Our target is YbeY from Bdellovibrionales, an endoribonuclease from a family that helps bacteria mature their ribosomal RNA. The site we are looking at is the exposed side of its strands, with neighbouring loops and helices, where hydrophobic side chains lie among charged ones.

The target's sequence is: MEILFVNKTKTEIPETFLMDWSEAIVSSLVERDVLIPSEVEELVAVFVDEEKIRELNLNFRSKDKATDVLSFAPVEESSLGELVFCIEVIRENAKEHKLSFEQELAYMYLHGVLHLLGFEHETNEEDAKEMFDLQDSIFENLSGQFF

We start from a helical minibinder of 94 residues: RRRDRSDGKLRRLRRRLRRRFARAIYRLVRILKEKMEGGGNPEDVEKMKKIVIVAAEIFELVFDDDDDDDRRSIFFFLFDLFDDREERLEMREQ

The two are predicted to dock like this:
Amino acid sequence: MEILFVNKTKTEIPETFLMDWSEAIVSSLVERDVLIPSEVEELVAVFVDEEKIRELNLNFRSKDKATDVLSFAPVEESSLGELVFCIEVIRENAKEHKLSFEQELAYMYLHGVLHLLGFEHETNEEDAKEMFDLQDSIFENLSGQFF
Amino acid sequence: RRRDRSDGKLRRLRRRLRRRFARAIYRLVRILKEKMEGGGNPEDVEKMKKIVIVAAEIFELVFDDDDDDDRRSIFFFLFDLFDDREERLEMREQ
């Protein structure tokens, strides 16, 4: 699965890091029998400012506030979908969590990928536990390689 | 490894995705028109309208700096569809 980067900001994005991270996540998911559909060739990673992601969040989620990531289901089988990141919010959250920008972005990317694979955390406690347990297990296992 | 080969692969993937994405939107719009004209369930019609609008917004976000022909076609197609429906609904209520 390839990443197609779309940067709508003036901030440089760590594309090579995120490509390597994505490859490691995909390998970890395969080892855990979490299937990525065989027709999937790419995922789109979009980076926007706070104003743009607030607009998308209002239009899509009916929430007039900025967020760190939005996920959009694909309309075409060759795509896993789109992840839209807000660099400003990710930086703020990284500082609050005492993480680097790359660490926070990597966590949000993993979170977004699990969403696009059909995991969810807003419906019930069992689904939320499943998603967060998987997410945290992958992040912890891979952290030594990347951080 | 050679950066030029990797960039060429990604450009071909992006161009292919753009075409497939646009075709998927056109298919969804056609299905939506048929449901609206065929008296489809109003809840299903509204849900599908939201899917199409979000897809078009994401298409614009992802591909706004590429070849404009497909983007312009999708925009005009959506404009005609929703503008005409709003006018019909307004005339019916008056």
């Amino acid at each position: 699965m390839e990443i197609l980067f779309v940067n709508k900001t003036k901030t440089e994005i760590p594309e090579t890091f995120l490509m390597d991270w994505s490859e490691a996540i995909v390998s970890s998911l395969v080892e855990r029998d979490v299937l990525i559909p065989s027709e999937v060739e790419e995922l789109v990673a979009v980076f926007v400012d706070e104003e743009k992601i607030r607009e998308l969040n209002l239009n899509f989620r009916s929430k007039d506030k900025a967020t760190d990531v939005l996920s959009f289901a694909p309309v075409e089988e060759s795509s896993l979908g789109e992840l839209v990141f807000c660099i400003e919010v990710i930086r703020e959250n990284a500082k609050e969590h005492k993480l680097s920008f790359e660490q926070e972005l990597a966590y949000m990317y993993l979170h977004g990928v699990l969403h696009l694979l059909g995991f969810e955390h807003e419906t019930n406690e069992e689904d939320a536990k499943e998603m967060f347990d998987l997410q945290d297990s992958i992040f912890e296992n891979l952290s030594g390689q990347f951080f | 490894r050679r950066r030029d080969r990797s960039d060429g692969k990604l450009r071909r993937l992006r161009r292919r995705l753009r075409r497939r994405f646009a075709r998927a939107i056109y298919r969804l719009v056609r299905i939506l028109k048929e449901k609206m004209e065929g008296g489809g369930n109003p809840e299903d019609v509204e849900k599908m309208k939201k899917i199409v609008i979000v897809a078009a917004e994401i298409f614009e976000l992802v591909f706004d700096d590429d070849d404009d022909d497909d983007r312009r076609s999708i925009f005009f197609f959506l404009f005609d569809l929703f503008d005409d429906r709003e006018e019909r609904l307004e005339m019916r209520e008056q």

Every structure and every effect on binding that we discuss is a computer prediction, with nothing measured. All swaps are in the binder, and each variant is built on the best design so far, the current lead, and compared with it.

We begin with alanine 24 to glycine and isoleucine 58 to methionine. Ala24, in the first helix, rests on the target's Val75, while Ile58, in the second, lies against its Phe72 and Glu82. If we introduce these swaps, what we see is tighter predicted binding, so this becomes the current lead. Gly24 only grazes Val75, and Met58 keeps the same partners. Nearby, the binder's Leu17 reaches the target's Leu4 and its Arg20 pairs with Glu42, though its Arg16 loses Glu41. A flexible methionine and a smaller residue at 24 may let the helices settle differently, but we cannot divide the credit.

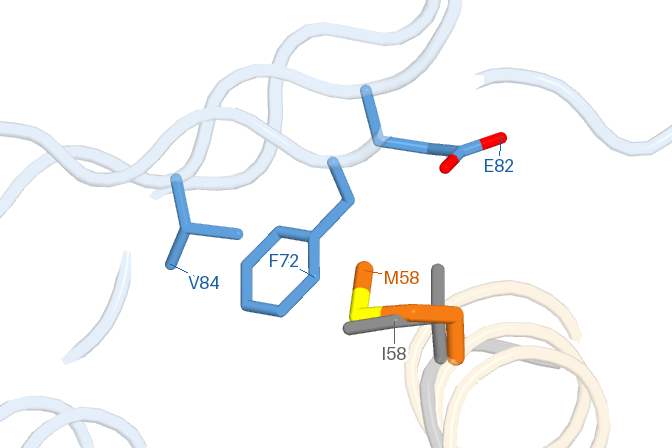
Isoleucine 58 to methionine, with the old side chain gray, the new one orange, and the target's Phe72, Glu82 and Val84 blue. In every panel, a dashed line is a polar contact in that particular model; a bond that most other predictions lack is treated as absent in the text.

Now take phenylalanine 21 to tryptophan and aspartate 64 to valine. Phe21, in the first helix, touches the target's Val75 and Glu82, and Asp64, in a loop, forms a salt bridge with its Lys8. Versus the current lead, this variant is predicted to bind far worse. Trp21 keeps both neighbours, but Val64 has no lasting contact, and the binder shifts, undoing the gains at Leu17 and Arg20. The larger ring may be pushing it out of place, though the lost charge could contribute.

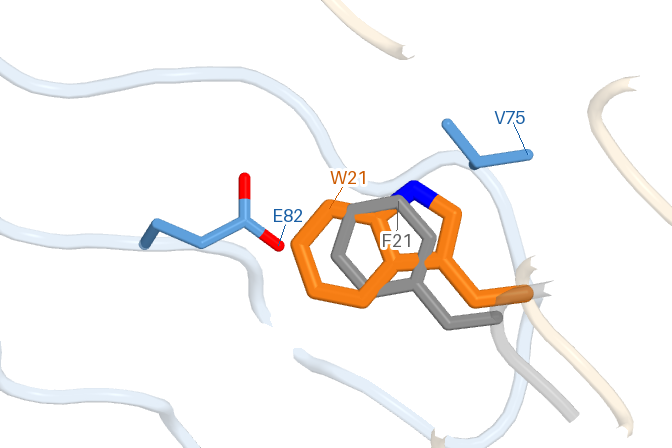
Phenylalanine 21 to tryptophan, beside the target's Val75 and Glu82.

Next come arginine 20 to histidine and glycine 24 back to alanine. Arg20 bridges to the target's Glu41 and Glu42, leans on Glu76 and hydrogen-bonds to Ser78, while Gly24 just brushes Val75. The prediction marks this variant as sharply affinity-lowering, and the binder cannot be placed reliably. Histidine lacks arginine's reach and most of its charge, and alanine takes back some space, but with no trustworthy structure the cause stays open.

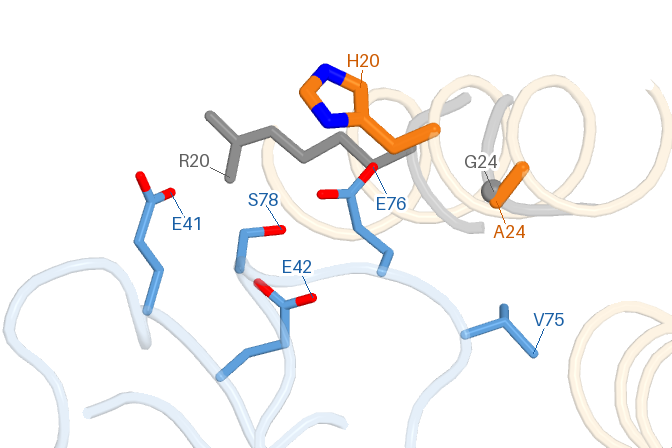
Arginine 20 to histidine and glycine 24 to alanine, with the target's Glu41, Glu42, Val75, Glu76 and Ser78.

Consider methionine 58 to glutamate with arginine 92 to asparagine. Met58 sits against the target's Phe72 and Glu82, and Arg92, in the fourth helix, hardly reaches its Asn59. After these swaps, the computed affinity is much lower, and no dependable binding position emerges. I suspect position 58, where a negative charge would face both an aromatic ring and another negative charge.

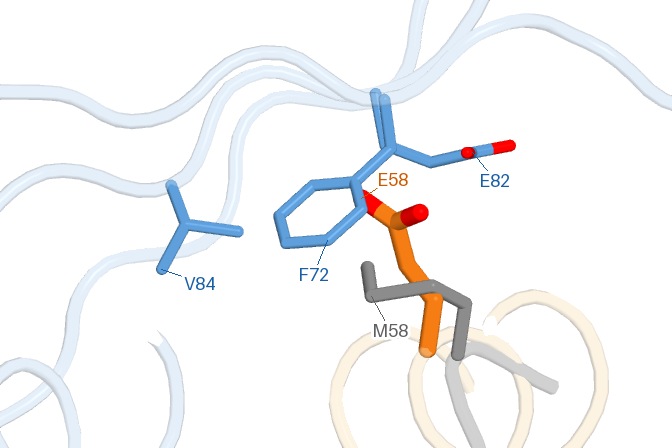
Methionine 58 to glutamate, overlaid on the earlier design's pose, with the target's Phe72, Glu82 and Val84.

Let us try lysine 9 to tyrosine and valine 62 to isoleucine. In the first helix, Lys9 now only skims the target's Glu2, and in the second, Val62 touches its Val44. If we make these swaps, we see tighter modelled binding, and we carry both forward. Tyr9 lies against Glu2 and hydrogen-bonds to it, Ile62 extends to Glu82 while keeping Val44, and the binder's Asp65 gains a salt bridge with Lys8. Both new side chains plausibly fill space better, and either could be responsible.

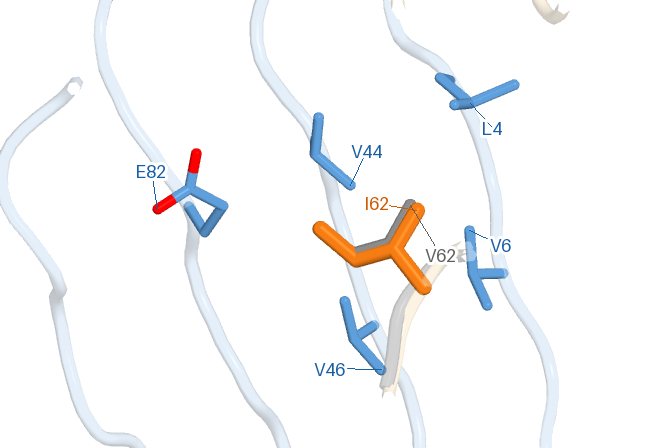
Valine 62 to isoleucine, among the target's Leu4, Val6, Val44, Val46 and Glu82.

We turn to arginine 2 to serine and arginine 20 to lysine. Arg2, in the opening loop, pairs with the target's Asp20 and Glu23, while the binder's Arg20 engages Glu41, Glu76 and Ser78. Against the current lead, this variant is expected to bind about equally well, so the lead stays. Ser2 lets go, but the binder's Arg3 takes over its partners. Lys20 bridges to Glu41 and Glu42 and keeps the bond to Ser78. Positive charges seem able to stand in for each other here.

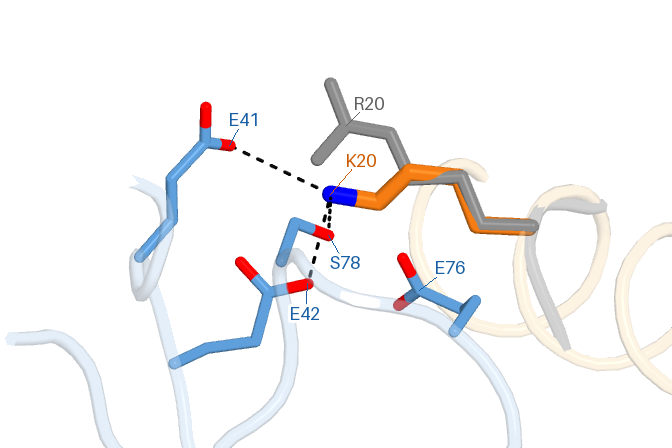
Arginine 20 to lysine, with the target's Glu41, Glu42, Glu76 and Ser78.

Here we have arginine 5 to glutamine and phenylalanine 21 to lysine. Arg5, also in the opening loop, contacts the target's Glu2, Met19 and the backbone of Ile3, while Phe21 rests on Val75 and Glu82. This variant comes out as roughly affinity-preserving in the prediction, and we keep the lead. Gln5 holds nothing steadily, and the binder's Arg20 loses its bond to Ser78, but Lys21 forms salt bridges with Glu76 and Glu82. Gains and losses may simply cancel.

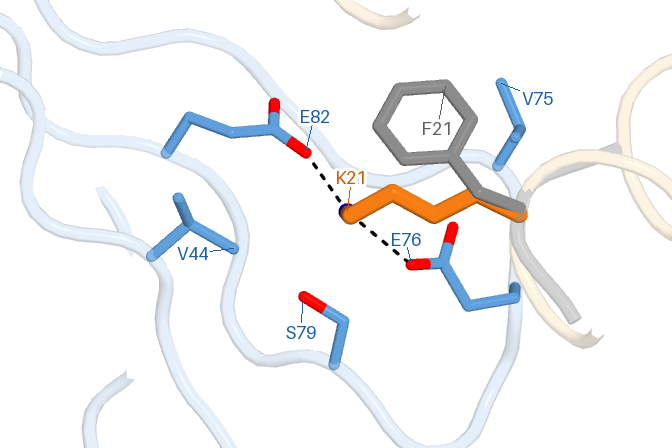
Phenylalanine 21 to lysine, with the target's Val75, Glu76 and Glu82.

Now pair phenylalanine 21 to lysine with glutamate 57 to alanine. Phe21 again starts on the target's Val75 and Glu82, and Glu57, in the second helix, touches its Phe60. After these swaps, the predicted affinity is about the same, leaving the lead in place. Lys21 finds the same glutamates, and Ala57 still touches Phe60, suggesting that this contact needs no charge.

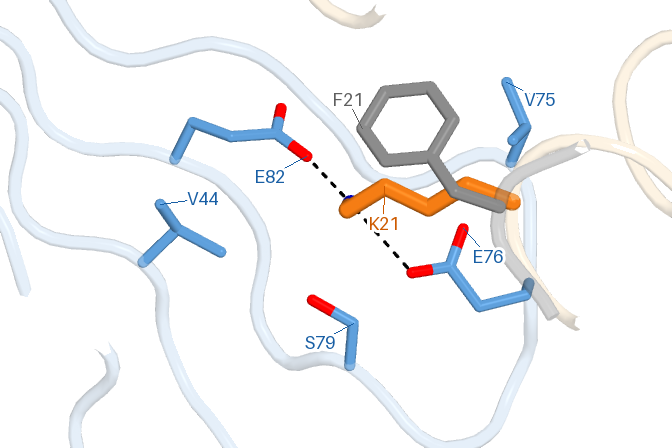
Phenylalanine 21 to lysine, near the target's Val44, Val75, Glu76, Ser79 and Glu82.

Our next swaps are aspartate 64 to isoleucine and glutamine 94 to tyrosine. Asp64 pairs with the target's Lys8, while Gln94, at the chain's end, has no regular partner. If we introduce them, we see essentially steady predicted binding, and the lead is unchanged. Tyr94 stays free, Ile64 scarcely meets Lys8, and the binder's Asp65 loses its bridge too. So those bridges look dispensable, which points toward tryptophan as the trouble in the earlier variant with Val64.

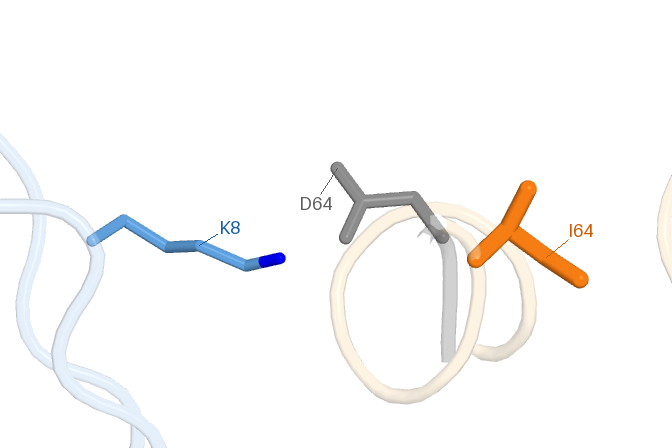
Aspartate 64 to isoleucine, beside the target's Lys8.

What about arginine 2 to tyrosine and phenylalanine 21 to proline? Arg2 pairs with the target's Asp20 and Glu23, and Phe21 covers Val75 and Glu82. Compared with the current lead, this variant is modelled to bind far worse, with no convincing placement. Since losing Arg2 was tolerated before, the likelier cause is proline, which removes a backbone hydrogen bond and tends to kink a helix.

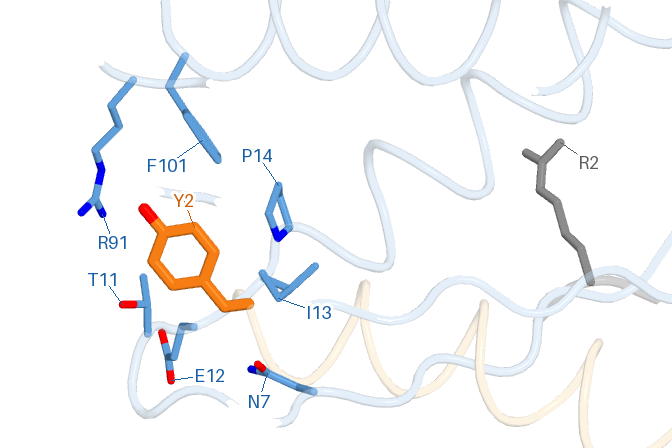
Arginine 2 to tyrosine, overlaid on the earlier design's pose, with the target's Asn7, Thr11, Glu12, Ile13 and Pro14.

Then we have arginine 2 to histidine, at the same salt-bridging position, and leucine 61 to threonine. Leu61, late in the second helix, nestles against the target's Val46 and Lys8, with a backbone hydrogen bond to that lysine. The variant is predicted to be strongly affinity-lowering, and its position on the target is uncertain. Threonine is shorter, more polar and less suited to a helix, so it probably fills leucine's place poorly, although His2 may share the blame.

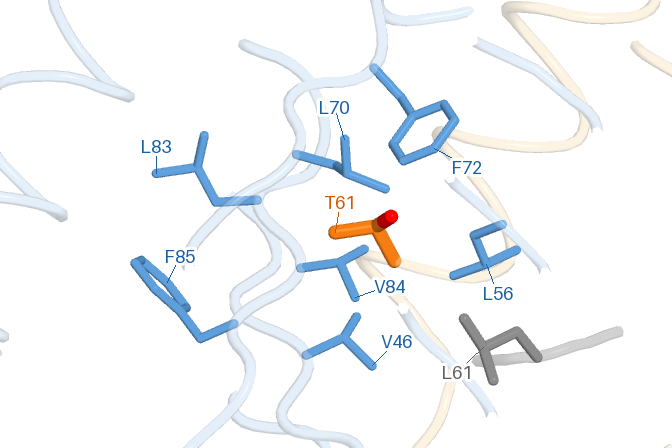
Leucine 61 to threonine, overlaid on the earlier design's pose, with the target's Val46, Leu56, Phe72 and Val84.

Take arginine 20 to glycine together with phenylalanine 21 to lysine. Between them, the old residues touch the target's Glu41, Val75, Glu76, Ser78 and Glu82. After both swaps, the expected affinity is about the same, and we stay with the lead. Gly20 makes only glancing contact with Glu76, while Lys21 lies on Val75 and pairs with Glu82. Arg20 thus appears replaceable, at least with a lysine next door, and lost contacts alone may not explain the histidine result.

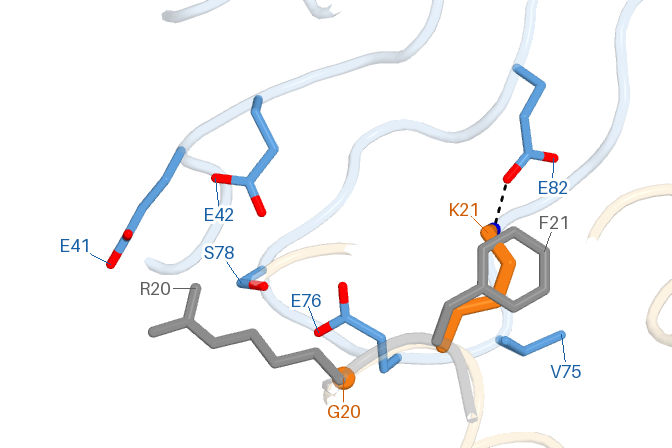
Arginine 20 to glycine and phenylalanine 21 to lysine, with the target's Glu41, Glu42, Val75, Glu76, Ser78 and Glu82.

Now for phenylalanine 21 to histidine and glutamine 94 to histidine. The first starts against the target's Val75 and Glu82, and the second has no steady partner. If we make these swaps, computed binding holds roughly steady, and so does our choice of lead. His21 keeps Val75 but gives up Glu82, and His94 stays unengaged. A smaller ring seems adequate here.

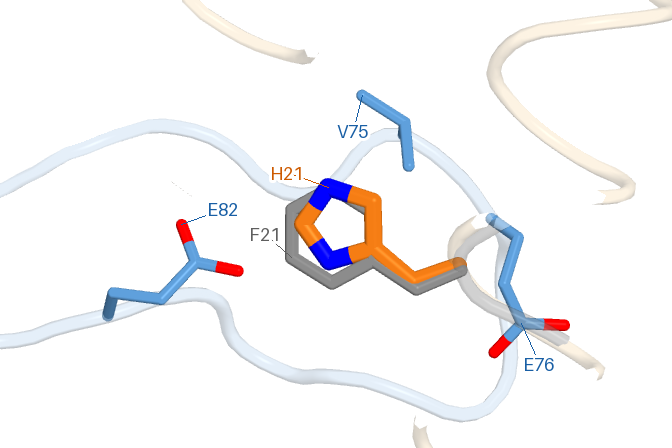
Phenylalanine 21 to histidine, with the target's Val75, Glu76 and Glu82.

Compare phenylalanine 21 to tyrosine, at that same spot over the target's Val75 and Glu82, with glutamate 90 to glutamine, in the fourth helix and without a lasting contact. Versus the current lead, this variant is predicted to bind worse. Tyr21 keeps its neighbours and adds a hydrogen bond to Glu82, yet the binder's Leu17 loses Leu4 and its Asp65 loses Lys8. Tryptophan also came with the loss of Leu4, so rings larger than phenylalanine may lever the helix away.

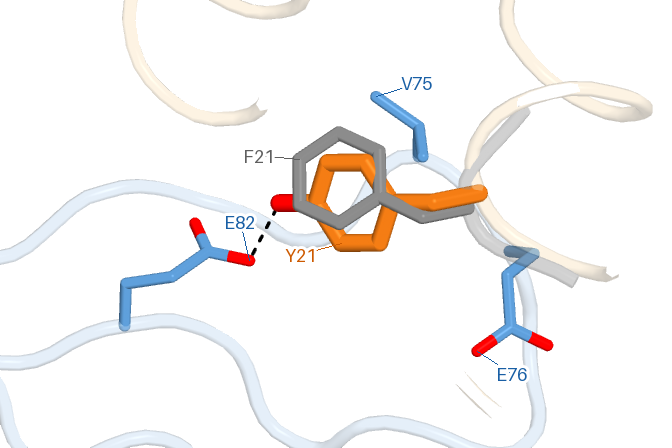
Phenylalanine 21 to tyrosine, with the target's Val75, Glu76 and Glu82.

We move to leucine 17 to lysine and leucine 61 to aspartate. Leu17, in the first helix, touches the target's Leu4 and Glu42, and Leu61 touches its Val46 and Lys8. The calculation labels this variant heavily affinity-lowering and finds no reliable arrangement. Both swaps put a charge against a hydrophobic residue, where shedding water is costly, and either might be enough.

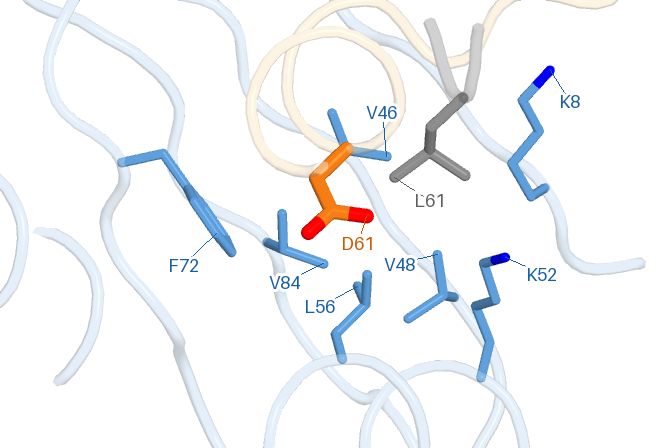
Leucine 61 to aspartate, overlaid on the earlier design's pose, with the target's Lys8, Val46, Lys52, Leu56 and Val84.

Next are methionine 58 to histidine and glutamate 90 to threonine. Met58 lies on the target's Phe72 and Glu82, while Glu90 holds nothing consistently. After these swaps, the modelled affinity is far lower, and the pose is unresolved. Alongside the glutamate result, this suggests that position 58 needs a nonpolar side chain, though neither swap there comes alone.

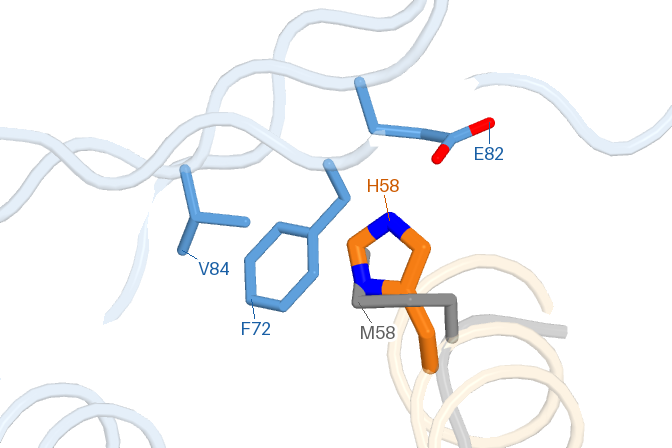
Methionine 58 to histidine, overlaid on the earlier design's pose, with the target's Phe72, Glu82 and Val84.

Consider leucine 17 to isoleucine and aspartate 64 to glutamate. Leu17 rests on the target's Leu4 and Glu42, and Asp64 pairs with its Lys8. If we introduce these swaps, we see tighter predicted binding, and this becomes the current lead. Both new residues keep the old partners, while the binder's Phe63 gains Leu4 and its Asp65 releases Lys8. A subtly better fit is plausible, but the contacts do not tell us which swap matters.

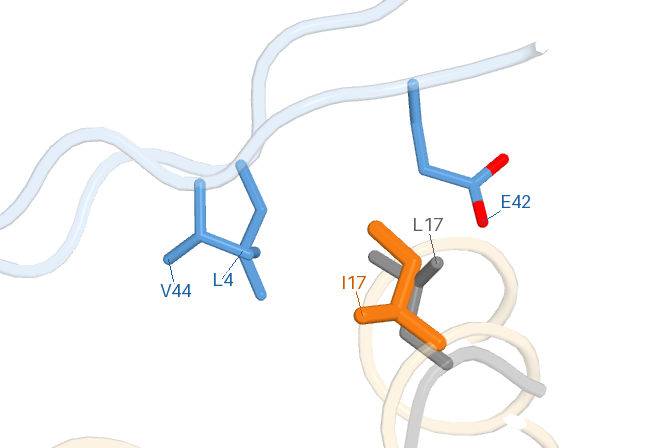
Leucine 17 to isoleucine, with the target's Leu4, Glu42 and Val44.

That is our best design overall, carrying Tyr9, Ile17, Gly24, Met58, Ile62 and Glu64. It has a confidently modelled interface and is predicted to bind far better than the start.

Its sequence is: RRRDRSDGYLRRLRRRIRRRFARGIYRLVRILKEKMEGGGNPEDVEKMKKIVIVAAEMFELIFEDDDDDDRRSIFFFLFDLFDDREERLEMREQ

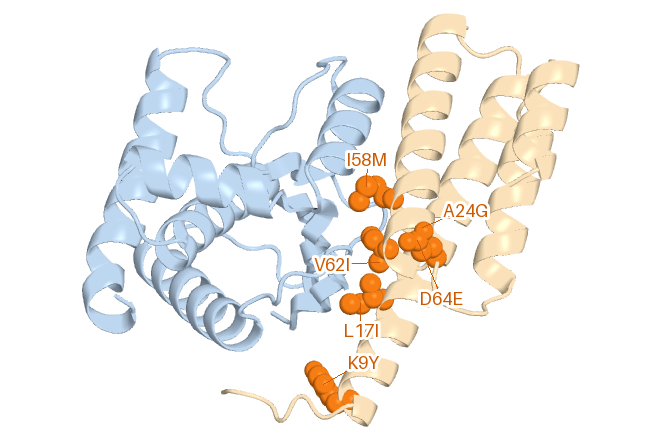
The whole final complex, with the target pale blue, the binder pale orange, and side chains that differ from the start as orange spheres.

So what does this target want? Remembering that the swaps come in pairs, the predictions favor a hydrophobic centre: on the binder, methionine at 58 against the target's Phe72, leucine at 61 against Val46, isoleucine at 62 against Val44 and Val46, and isoleucine at 17 against Leu4. Around it, they favor the binder's Tyr9 bonding to Glu2, glycine at 24 near Val75, and glutamate at 64 facing Lys8, though that charge seems optional.

Toward the target's acidic loops, binder position 20 accepts arginine or lysine, and even glycine beside Lys21, while position 21 accepts phenylalanine, histidine or lysine. The predictions argue against larger rings or proline at 21, against histidine at 20 combined with alanine at 24, and above all against polar or charged side chains at 58 and 61, and perhaps 17.